A binder for this site on a bacterial DUF366 family protein has to recognize a surface made largely of loops, where aromatic and aliphatic side chains lie among charged groups and exposed backbone. The chemical problem is to cover the nonpolar patches without leaving their polar neighbors cut off from both water and hydrogen-bond partners. All structures and binding outcomes described here come from computation, not from measurement.

The target sequence is: MAEGYRMDYLLVPDAMEMTIQAMRPHWALKEFDLWGDSMVIFRGPMNVTPQECIDLKEYKRGTVFPKGDLLHFVIEHFNDNLETGILRQNILVSIAEEKLVHRIGSAQKVLRWGDDLYDEDKRLTLTAVAPTLVSVKIHFGICIDSFPESGFAGIDEYSLDPIELGEVIGNQYRADIRRLREKCWRMRPIL

The starting design, a 63-residue minibinder with two helices joined by a loop, is: SYAELESYYLGMVKITERVLKLDEENGILSEEDREFYKRVLKHLKKDYEEAKRRREEEERRRQ

In silico complex, binder last:
Amino acid sequence: MAEGYRMDYLLVPDAMEMTIQAMRPHWALKEFDLWGDSMVIFRGPMNVTPQECIDLKEYKRGTVFPKGDLLHFVIEHFNDNLETGILRQNILVSIAEEKLVHRIGSAQKVLRWGDDLYDEDKRLTLTAVAPTLVSVKIHFGICIDSFPESGFAGIDEYSLDPIELGEVIGNQYRADIRRLREKCWRMRPIL
Amino acid sequence: SYAELESYYLGMVKITERVLKLDEENGILSEEDREFYKRVLKHLKKDYEEAKRRREEEERRRQ
């Protein structure tokens, strides 16, 4: 039986720092020998300078990124454009919302606003999407530790296992992308 | 399916070739990055040719 498209995947067992280097093309190949479309999940602090801030709105606003650990998703898609990458990032945020609400047991606790999830007025997530010379890169971070000085909440307050959460979100994203790609090959055109 | 894989790898080959051509014309890559993209291109071409071969085999079996 023929094998179809498949997104390479790694959940990194040890804590690892998120830096702008993770947003470079083929980072997963260089670091982990993952080829093609890929997803790398890891926990750790974020070390990104203001000059490295990809989102111009965040840069102009002077966003202070949280200093504690986050659960990071670093994704690369080839044969993609920026708009499609942004749509995929929105799929990822929607999956994260669903999995969080299910595990917390309170639909009112986690709300989606724009590209992010919130616990009341505190931000739980951050994300960036950027084109590279060969691909589109997505970073999605879910705060583990709270950093209220910058208006961030963390999932520690829900007593959730960040690694288990990362696995269920990552599994669903990869399944959804495979399903969408398969659907592209079976939909007949309207003539 | 192998047609899907063939198309996927061909797309990656073409964009990698475009980057190397831009570099040849404009000097956009470091020497290290140029050698990296050349190695990636070689690997992707093998993946493309394998997917193409498997697609062609699959089509012949339908006849």
């Amino acid at each position: 039986m023929a094998e179809g498209y498949r997104m390479d995947y790694l959940l990194v067992p040890d804590a690892m720092e998120m830096t702008i280097q993770a947003m470079r093309p083929h980072w997963a190949l260089k670091e982990f020998d993952l080829w093609g479309d890929s997803m790398v999940i890891f926990r750790g602090p974020m070390n990104v300078t203001p000059q490295e801030c990809i989102d111009l709105k965040e840069y102009k606003r002077g966003t202070v990124f949280p200093k504690g650990d986050l659960l990071h998703f670093v994704i690369e898609h080839f044969n993609d454009n920026l708009e499609t990458g942004i749509l995929r990032q929105n799929i990822l945020v929607s999956i994260a919302e669903e999995k969080l609400v299910h595990r917390i047991g309170s639909a009112q606790k986690v709300l989606r606003w724009g590209d992010d999830l919130y616990d009341e007025d505190k931000r739980l997530t951050l994300t960036a999407v950027a084109p590279t010379l060969v691909s589109v890169k997505i970073h999605f971070g879910i705060c583990i530790d709270s950093f209220p000085e910058s208006g961030f909440a963390g999932i520690d307050e829900y007593s959730l296992d960040p690694i288990e959460l990362g696995e269920v979100i990552g599994n669903q994203y990869r399944a959804d992308i495979r399903r969408l790609r398969e659907k592209c090959w079976r939909m007949r055109p309207i003539l | 399916s192998y047609a899907e894989l063939e198309s996927y790898y061909l797309g990656m080959v073409k964009i990698t070739e475009r980057v190397l051509k831009l570099d040849e014309e404009n000097g956009i890559l470091s020497e290290e990055d140029r050698e990296f993209y050349k190695r990636v291109l070689k690997h992707l071409k093998k993946d493309y040719e394998e997917a193409k071969r498997r697609r062609e085999e699959e089509e012949r079996r339908r006849q």

Each variant is made from the parent sequence, meaning the best design so far, and is compared with it. Substitutions are always in the binder.

The substitution L5M, in the first helix, is computed to be neutral. Leucine rests against target G4, and methionine, similar in size but more flexible, does the same. Binder Y2 picks up a contact with target E3 to no evident benefit, and the starting design remains the parent sequence.

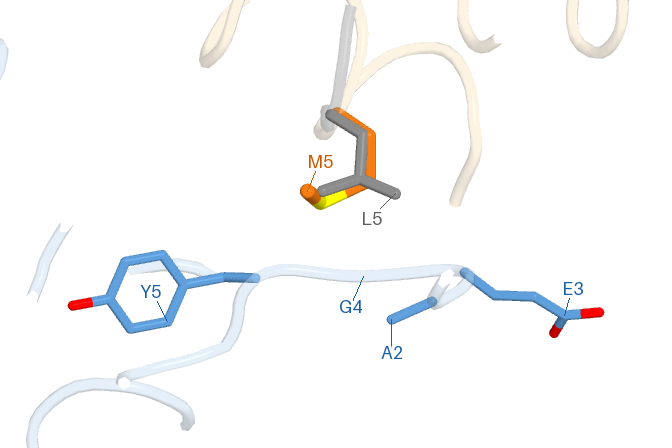
L5M beside target A2, E3, G4 and Y5, with the old side chain in gray, the new one in orange and target residues in blue. Each close-up shows one of several predicted models, with close polar atoms joined by dashes; the text follows the consensus of the predictions, so the two can differ.

Combining L5K, G11E and M12E is predicted to diminish binding greatly. In the parent sequence, M12 lies against target G36 and F78 and hydrogen bonds through its backbone to target N79, which binder G11 just grazes. The variant cannot be placed reliably on the target. Burying carboxylates near an aromatic ring is a plausible cost, but it cannot be separated from the effect of the new lysine.

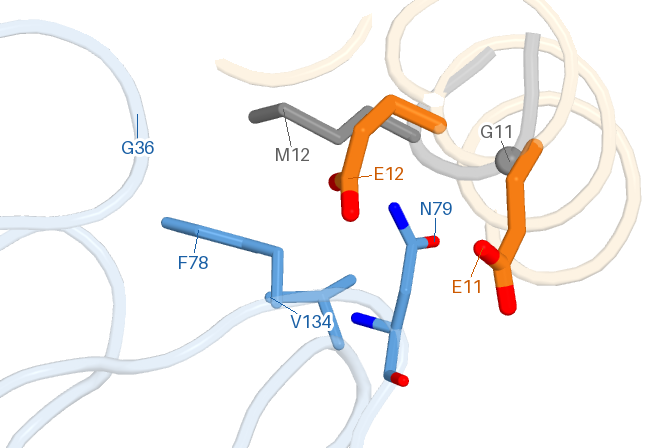
M12E and G11E, overlaid on the parent's pose, with target G36, F78, N79 and V134.

F36Y, in the second helix, is computed to be unfavorable. Either ring sits against target H26, L29 and K30, so the added hydroxyl may give up water without finding a partner. Elsewhere, binder D33 gains a salt bridge to target R24, while binder Y8 and M12 lose their backbone hydrogen bonds to target N79.

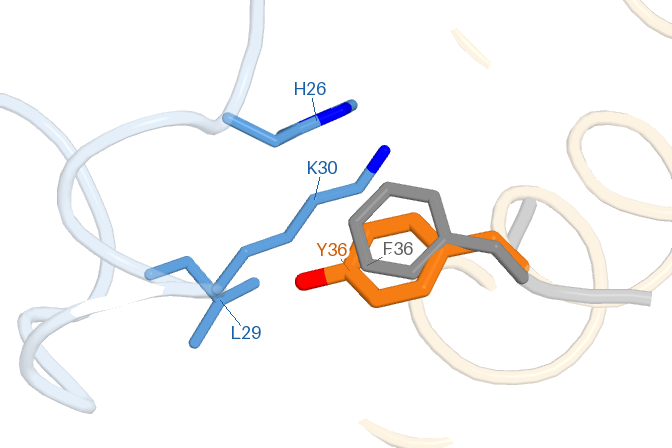
F36Y with target H26, L29 and K30.

For the variant carrying I15L, I28L and F36V, the prediction is diminished binding. Valine keeps target H26 and K30 but no longer reaches target L29, and the backbone hydrogen bonds to target N79 again disappear. Binder L15 touches target N79 as well as V134, while loop position 28 loses its faint contact with target L133. The smaller side chain at 36 may underfill its site, though no single substitution is isolated.

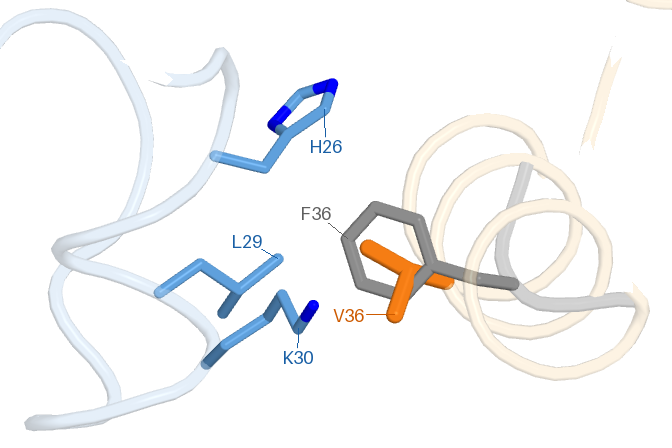
F36V with target H26, L29 and K30.

Together, M12I, L29W and F36T are computed to be strongly unfavorable, and no dependable bound arrangement emerges. The methionine beside target F78 and the phenylalanine beside target H26, L29 and K30 both give way to shorter, β-branched residues that suit helices less well. A bulky indole also enters the binder's loop near target L133. Any of these changes could contribute.

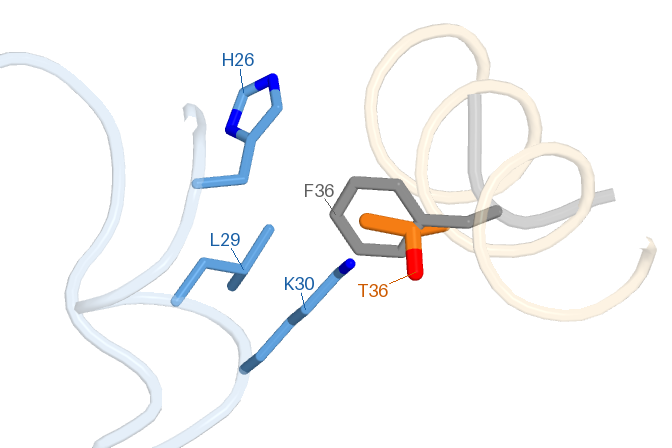
F36T with target H26, L29 and K30.

A variant with E4D, L5F and E58Y is predicted to diminish binding. Aspartate forms a salt bridge to target R181 and a hydrogen bond to target W185, but lacks the longer glutamate's packing against target Y5. Binder F5 still meets target G4, and position 58 has no lasting contact in either form. New polar bonds thus need not improve a design; here the lost packing or aspartate's weaker helix preference may outweigh them.

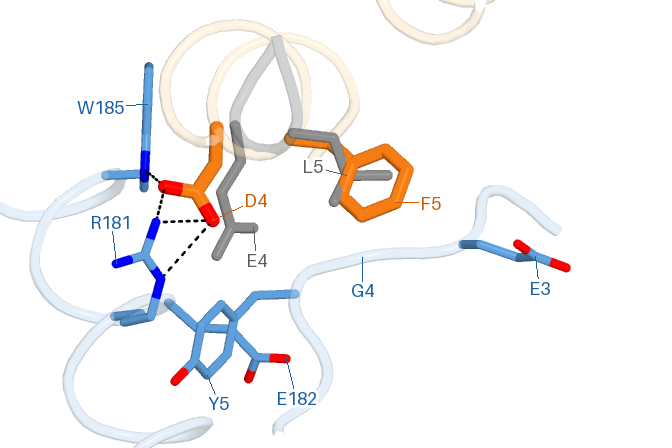
E4D and L5F among target G4, Y5, R181 and W185.

A3L leaves predicted binding essentially unchanged. Alanine already touches the indole of target W185, and leucine meets the same ring without finding another partner. The extra carbons appear to be tolerated but unnecessary, and the substitution is not kept.

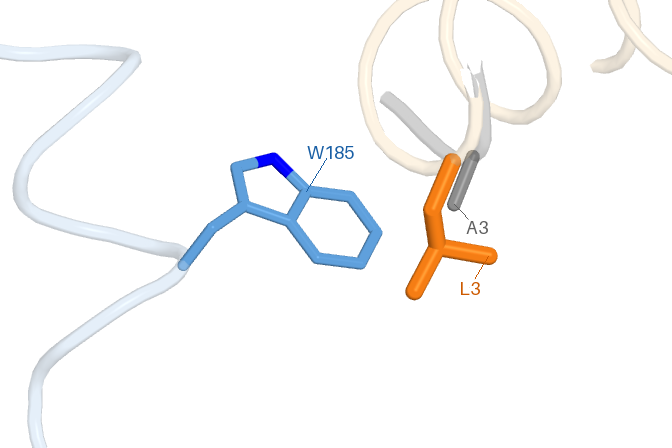
A3L beside target W185.

The set Y8W, I15L and Y37F is computed to be highly unfavorable. Binder Y8 lies against target Y5 and hydrogen bonds to the side chain and backbone of target D37, whereas tryptophan merely contacts target G36. An indole probably cannot reproduce the geometry of the phenol. The blame may be shared, however: binder position 37 shifts from target V134 to H26, and binder L15 adds a contact with target N79.

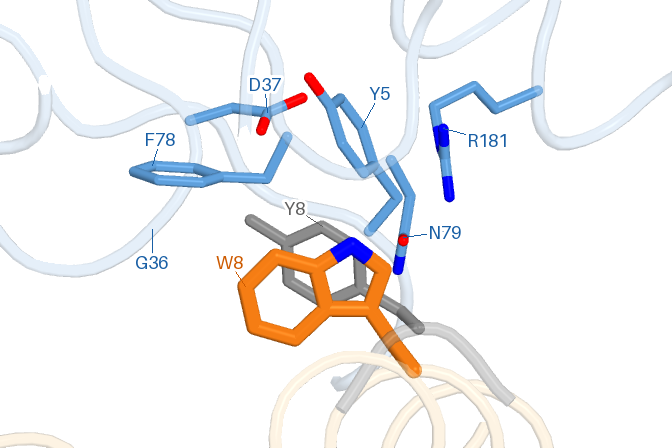
Y8W among target Y5, G36, D37, F78 and N79.

I15A, in the first helix, is predicted to boost binding. Isoleucine presses against target V134, which alanine only brushes, and binder Y2 gains a contact with target E3. These contacts do not explain the gain, especially as the latter also appears with the neutral L5M. Alanine may stabilize the helix or relieve crowding beside the target loop. This variant becomes the parent sequence.

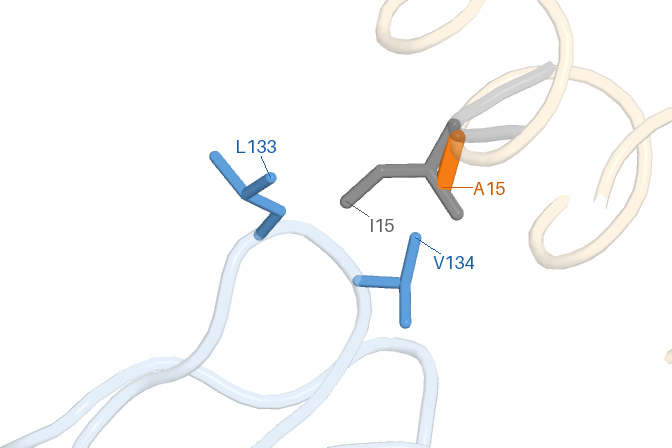
I15A beside target L133 and V134.

On this background, H43I is computed to be unfavorable. Both residues contact target W35 from the second helix, so the change is not a simple loss of partner. A flat, polar side chain may suit the indole better than a branched hydrocarbon does.

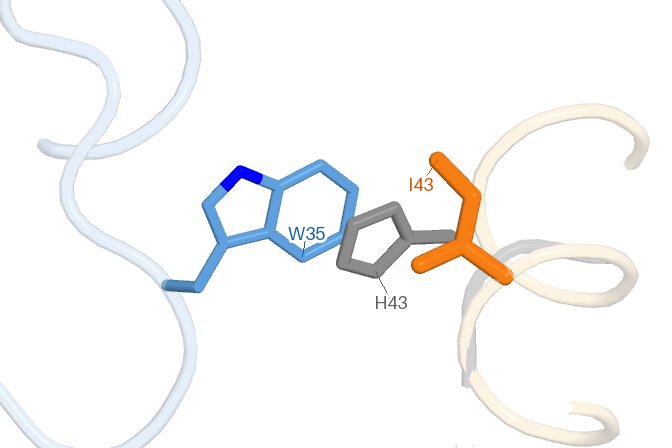
H43I beside target W35.

With Y8G, predicted binding diminishes. Glycine preserves the backbone hydrogen bond to target N79, but the packing against target Y5 and D37 and the hydrogen bond to the backbone of that aspartate are gone. This single substitution shows that the tyrosine matters in the model, probably through those contacts, although glycine may also loosen the helix.

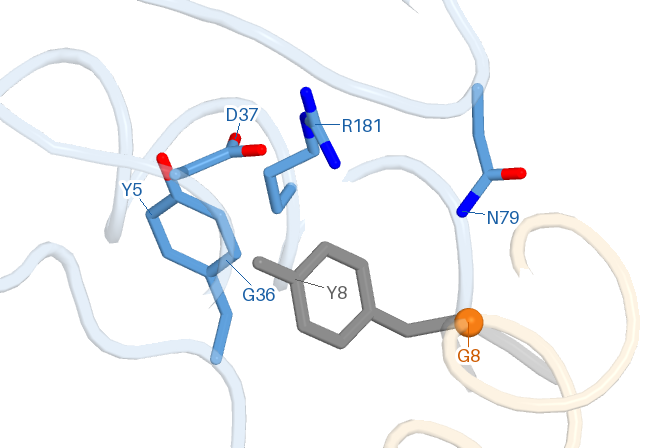
Y8G among target Y5, G36, D37 and N79.

Introducing L5R, M12S and Y37L is predicted to diminish binding sharply, leaving no trustworthy model of the complex. The original residues cover target G4, then G36 and F78, then V134, respectively. Serine is probably too short and polar to stand in for methionine, but the other substitutions disturb packing positions too.

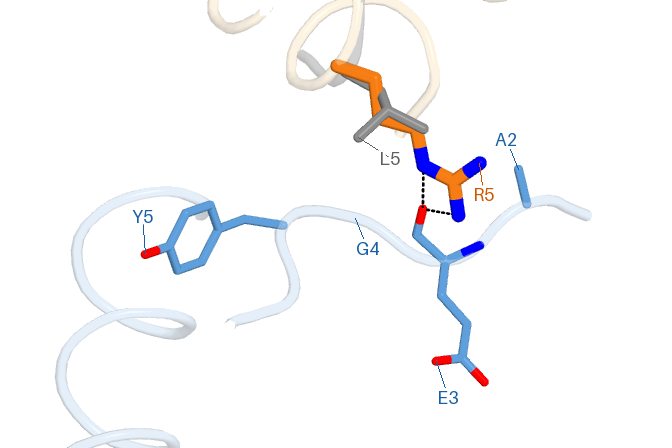
L5R beside target A2, E3, G4 and Y5.

The combination of E4T, V19W and H43V is computed to be very unfavorable. Threonine keeps target W185 but trades target Y5 for R181 and E182, hydrogen bonding to the latter, and binder S1 likewise switches from target E3 to E182. Binder W19 still meets target L133, and binder V43 still meets target W35. A displaced helix tip, excess bulk at 19 and a branched residue at 43, recalling H43I, are all possible causes.

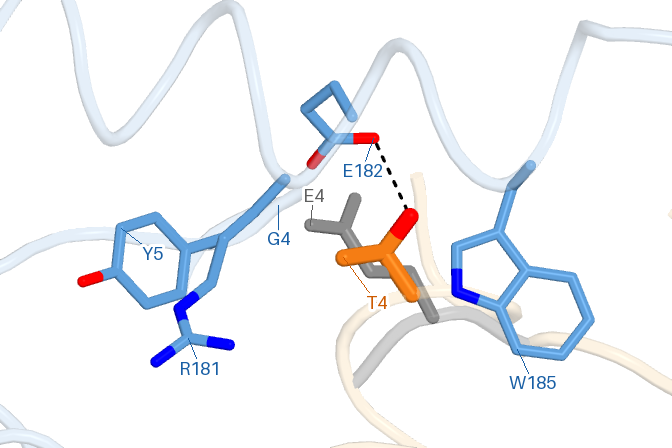
E4T among target Y5, R181, E182 and W185.

S1N, S7H and Y9L together make little difference to computed binding. Position 1 bonds to target E3 backbone to backbone, which asparagine does as well as serine. Histidine only skims target W185, where serine makes firmer contact, and position 9 has no persistent partner. Binder L5 and E50 gain contacts with target M1, but the parent sequence stays as it is.

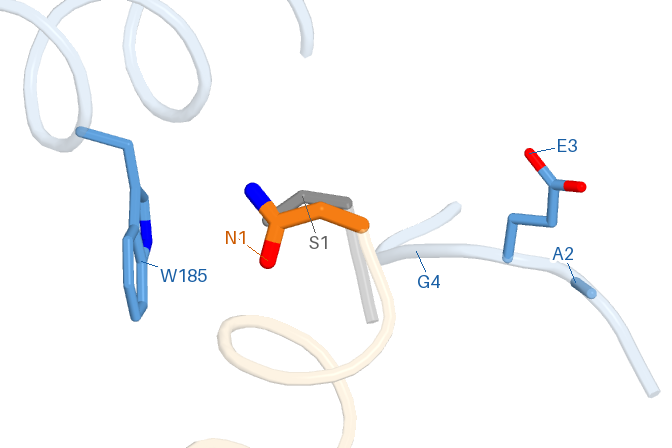
S1N near target A2, E3, G4 and W185.

The variant bearing A3E, S7F and E50K is computed to be unfavorable. Positions 3 and 7 both remain against target W185, position 50 makes no stable contact, and binder S1 loses its backbone hydrogen bond to target E3. One reading is that small side chains let the helix lie close to the indole, while this larger pair shifts its tip. The altered charges could also matter.

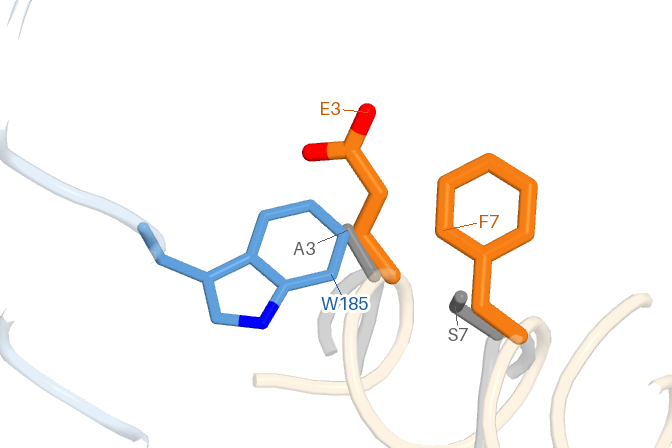
S7F and A3E beside target W185.

When L5A, D33L and F36R are combined, binding is predicted to diminish severely, and the binder's placement becomes uncertain. Leucine cannot make the salt bridge from binder position 33 to target K30, and arginine puts a positive charge where phenylalanine lay against that same lysine. Attraction plausibly turns to repulsion, with the shortened side chain near target G4 an additional unknown.

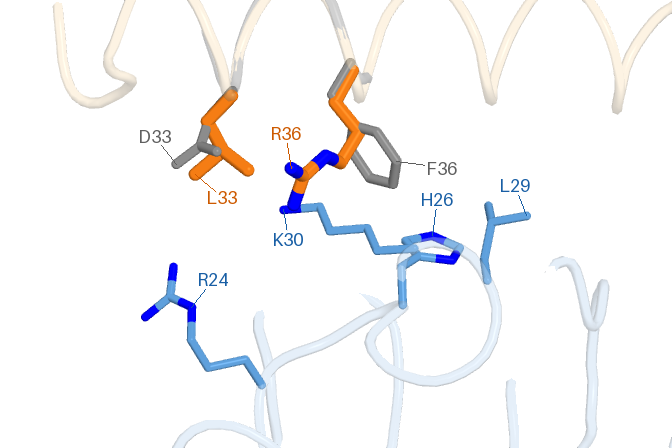
F36R and D33L, overlaid on the parent's pose, with target R24, H26, L29 and K30.

The set Y2W, T16H and H43R is computed to be favorable. Whereas threonine has no steady partner, binder H16 hydrogen bonds to target H26 and nestles against target F78 and V134, a double role suited to a polar ring. Binder W2 contacts target A2 in place of E3. Arginine stays against target W35, where its flat, cationic end could complement the indole, and that ring now also receives packing from binder L44 and a hydrogen bond from binder D47. Binder M12 loses its contact with target G36. The credit cannot be divided among the substitutions, and all three pass into the parent sequence.

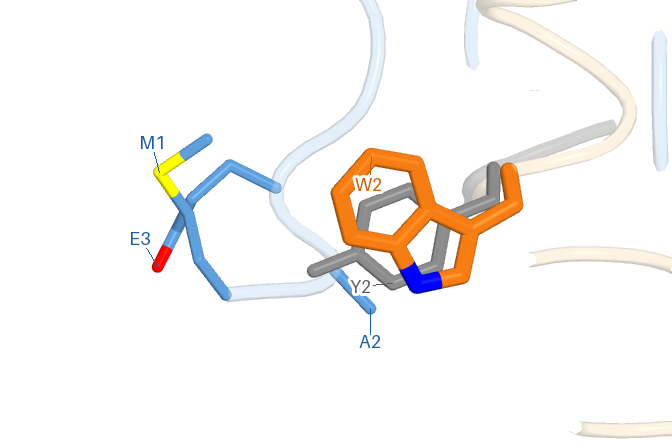
Y2W beside target M1, A2 and E3.

Y9F is predicted to leave binding about where it is. Both rings lie at the very edge of contact with target W35, so the hydroxyl seems to contribute little to recognition. Tyrosine is retained.

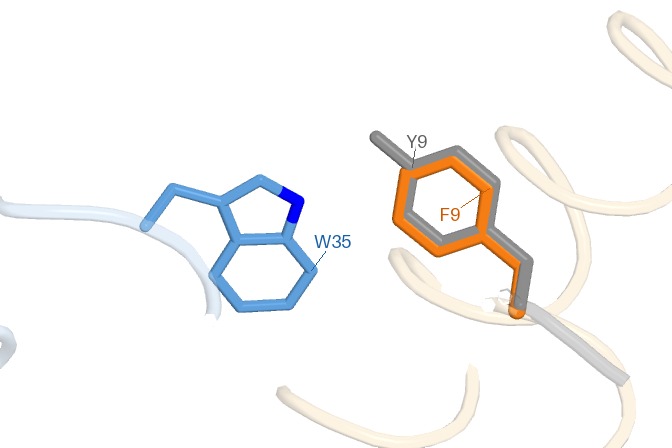
Y9F near target W35.

The best design overall carries Y2W, I15A, T16H and H43R. It has a confidently modelled interface and is predicted to bind better than the starting design.

Its sequence is: SWAELESYYLGMVKAHERVLKLDEENGILSEEDREFYKRVLKRLKKDYEEAKRRREEEERRRQ

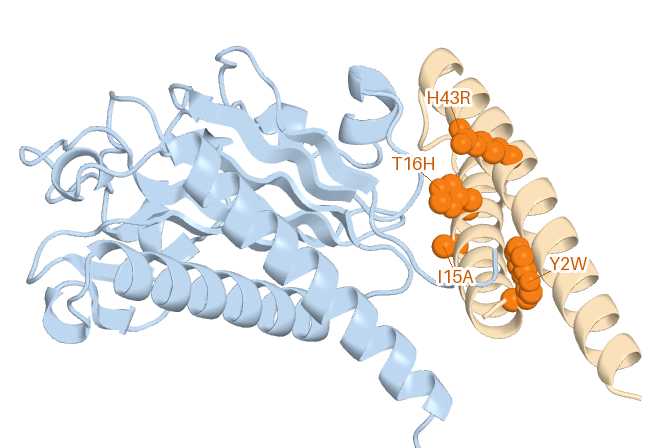
The final complex, with the target in pale blue, the binder in pale orange and side chains that differ from the start as orange spheres.

For this target, the predictions favor a first helix with tyrosine at 8, packing against target Y5 and hydrogen bonding to target D37, and with the backbone at 8 and 12 bonded to target N79. Methionine at 12 covers target F78; every variant replacing it fares much worse, though each has other changes too. Alanine is preferred to isoleucine at 15. The best design also places histidine at 16 among target H26, F78 and V134, with binder V19 and Y37 against the target's L133 and V134 loop and binder R18 bonded to its backbone. Near target W185, glutamate at 4 and small residues at 3 and 7 suffice, while positions 3, 5 and 9 tolerate some nonpolar exchanges.

On the second helix, the predictions favor phenylalanine at 36 against target H26, L29 and K30, an acid at 33 paired with that lysine, and arginine or histidine at 43 against target W35, supported by binder L44 and D47. They weigh against a hydroxyl on the ring at 36, branched aliphatic residues at 43 and removal of the ring at 8. Less certainly, since the evidence comes from combined substitutions, they also disfavor charged or shortened side chains at 12 and 36, and trading established packing for new polar bonds.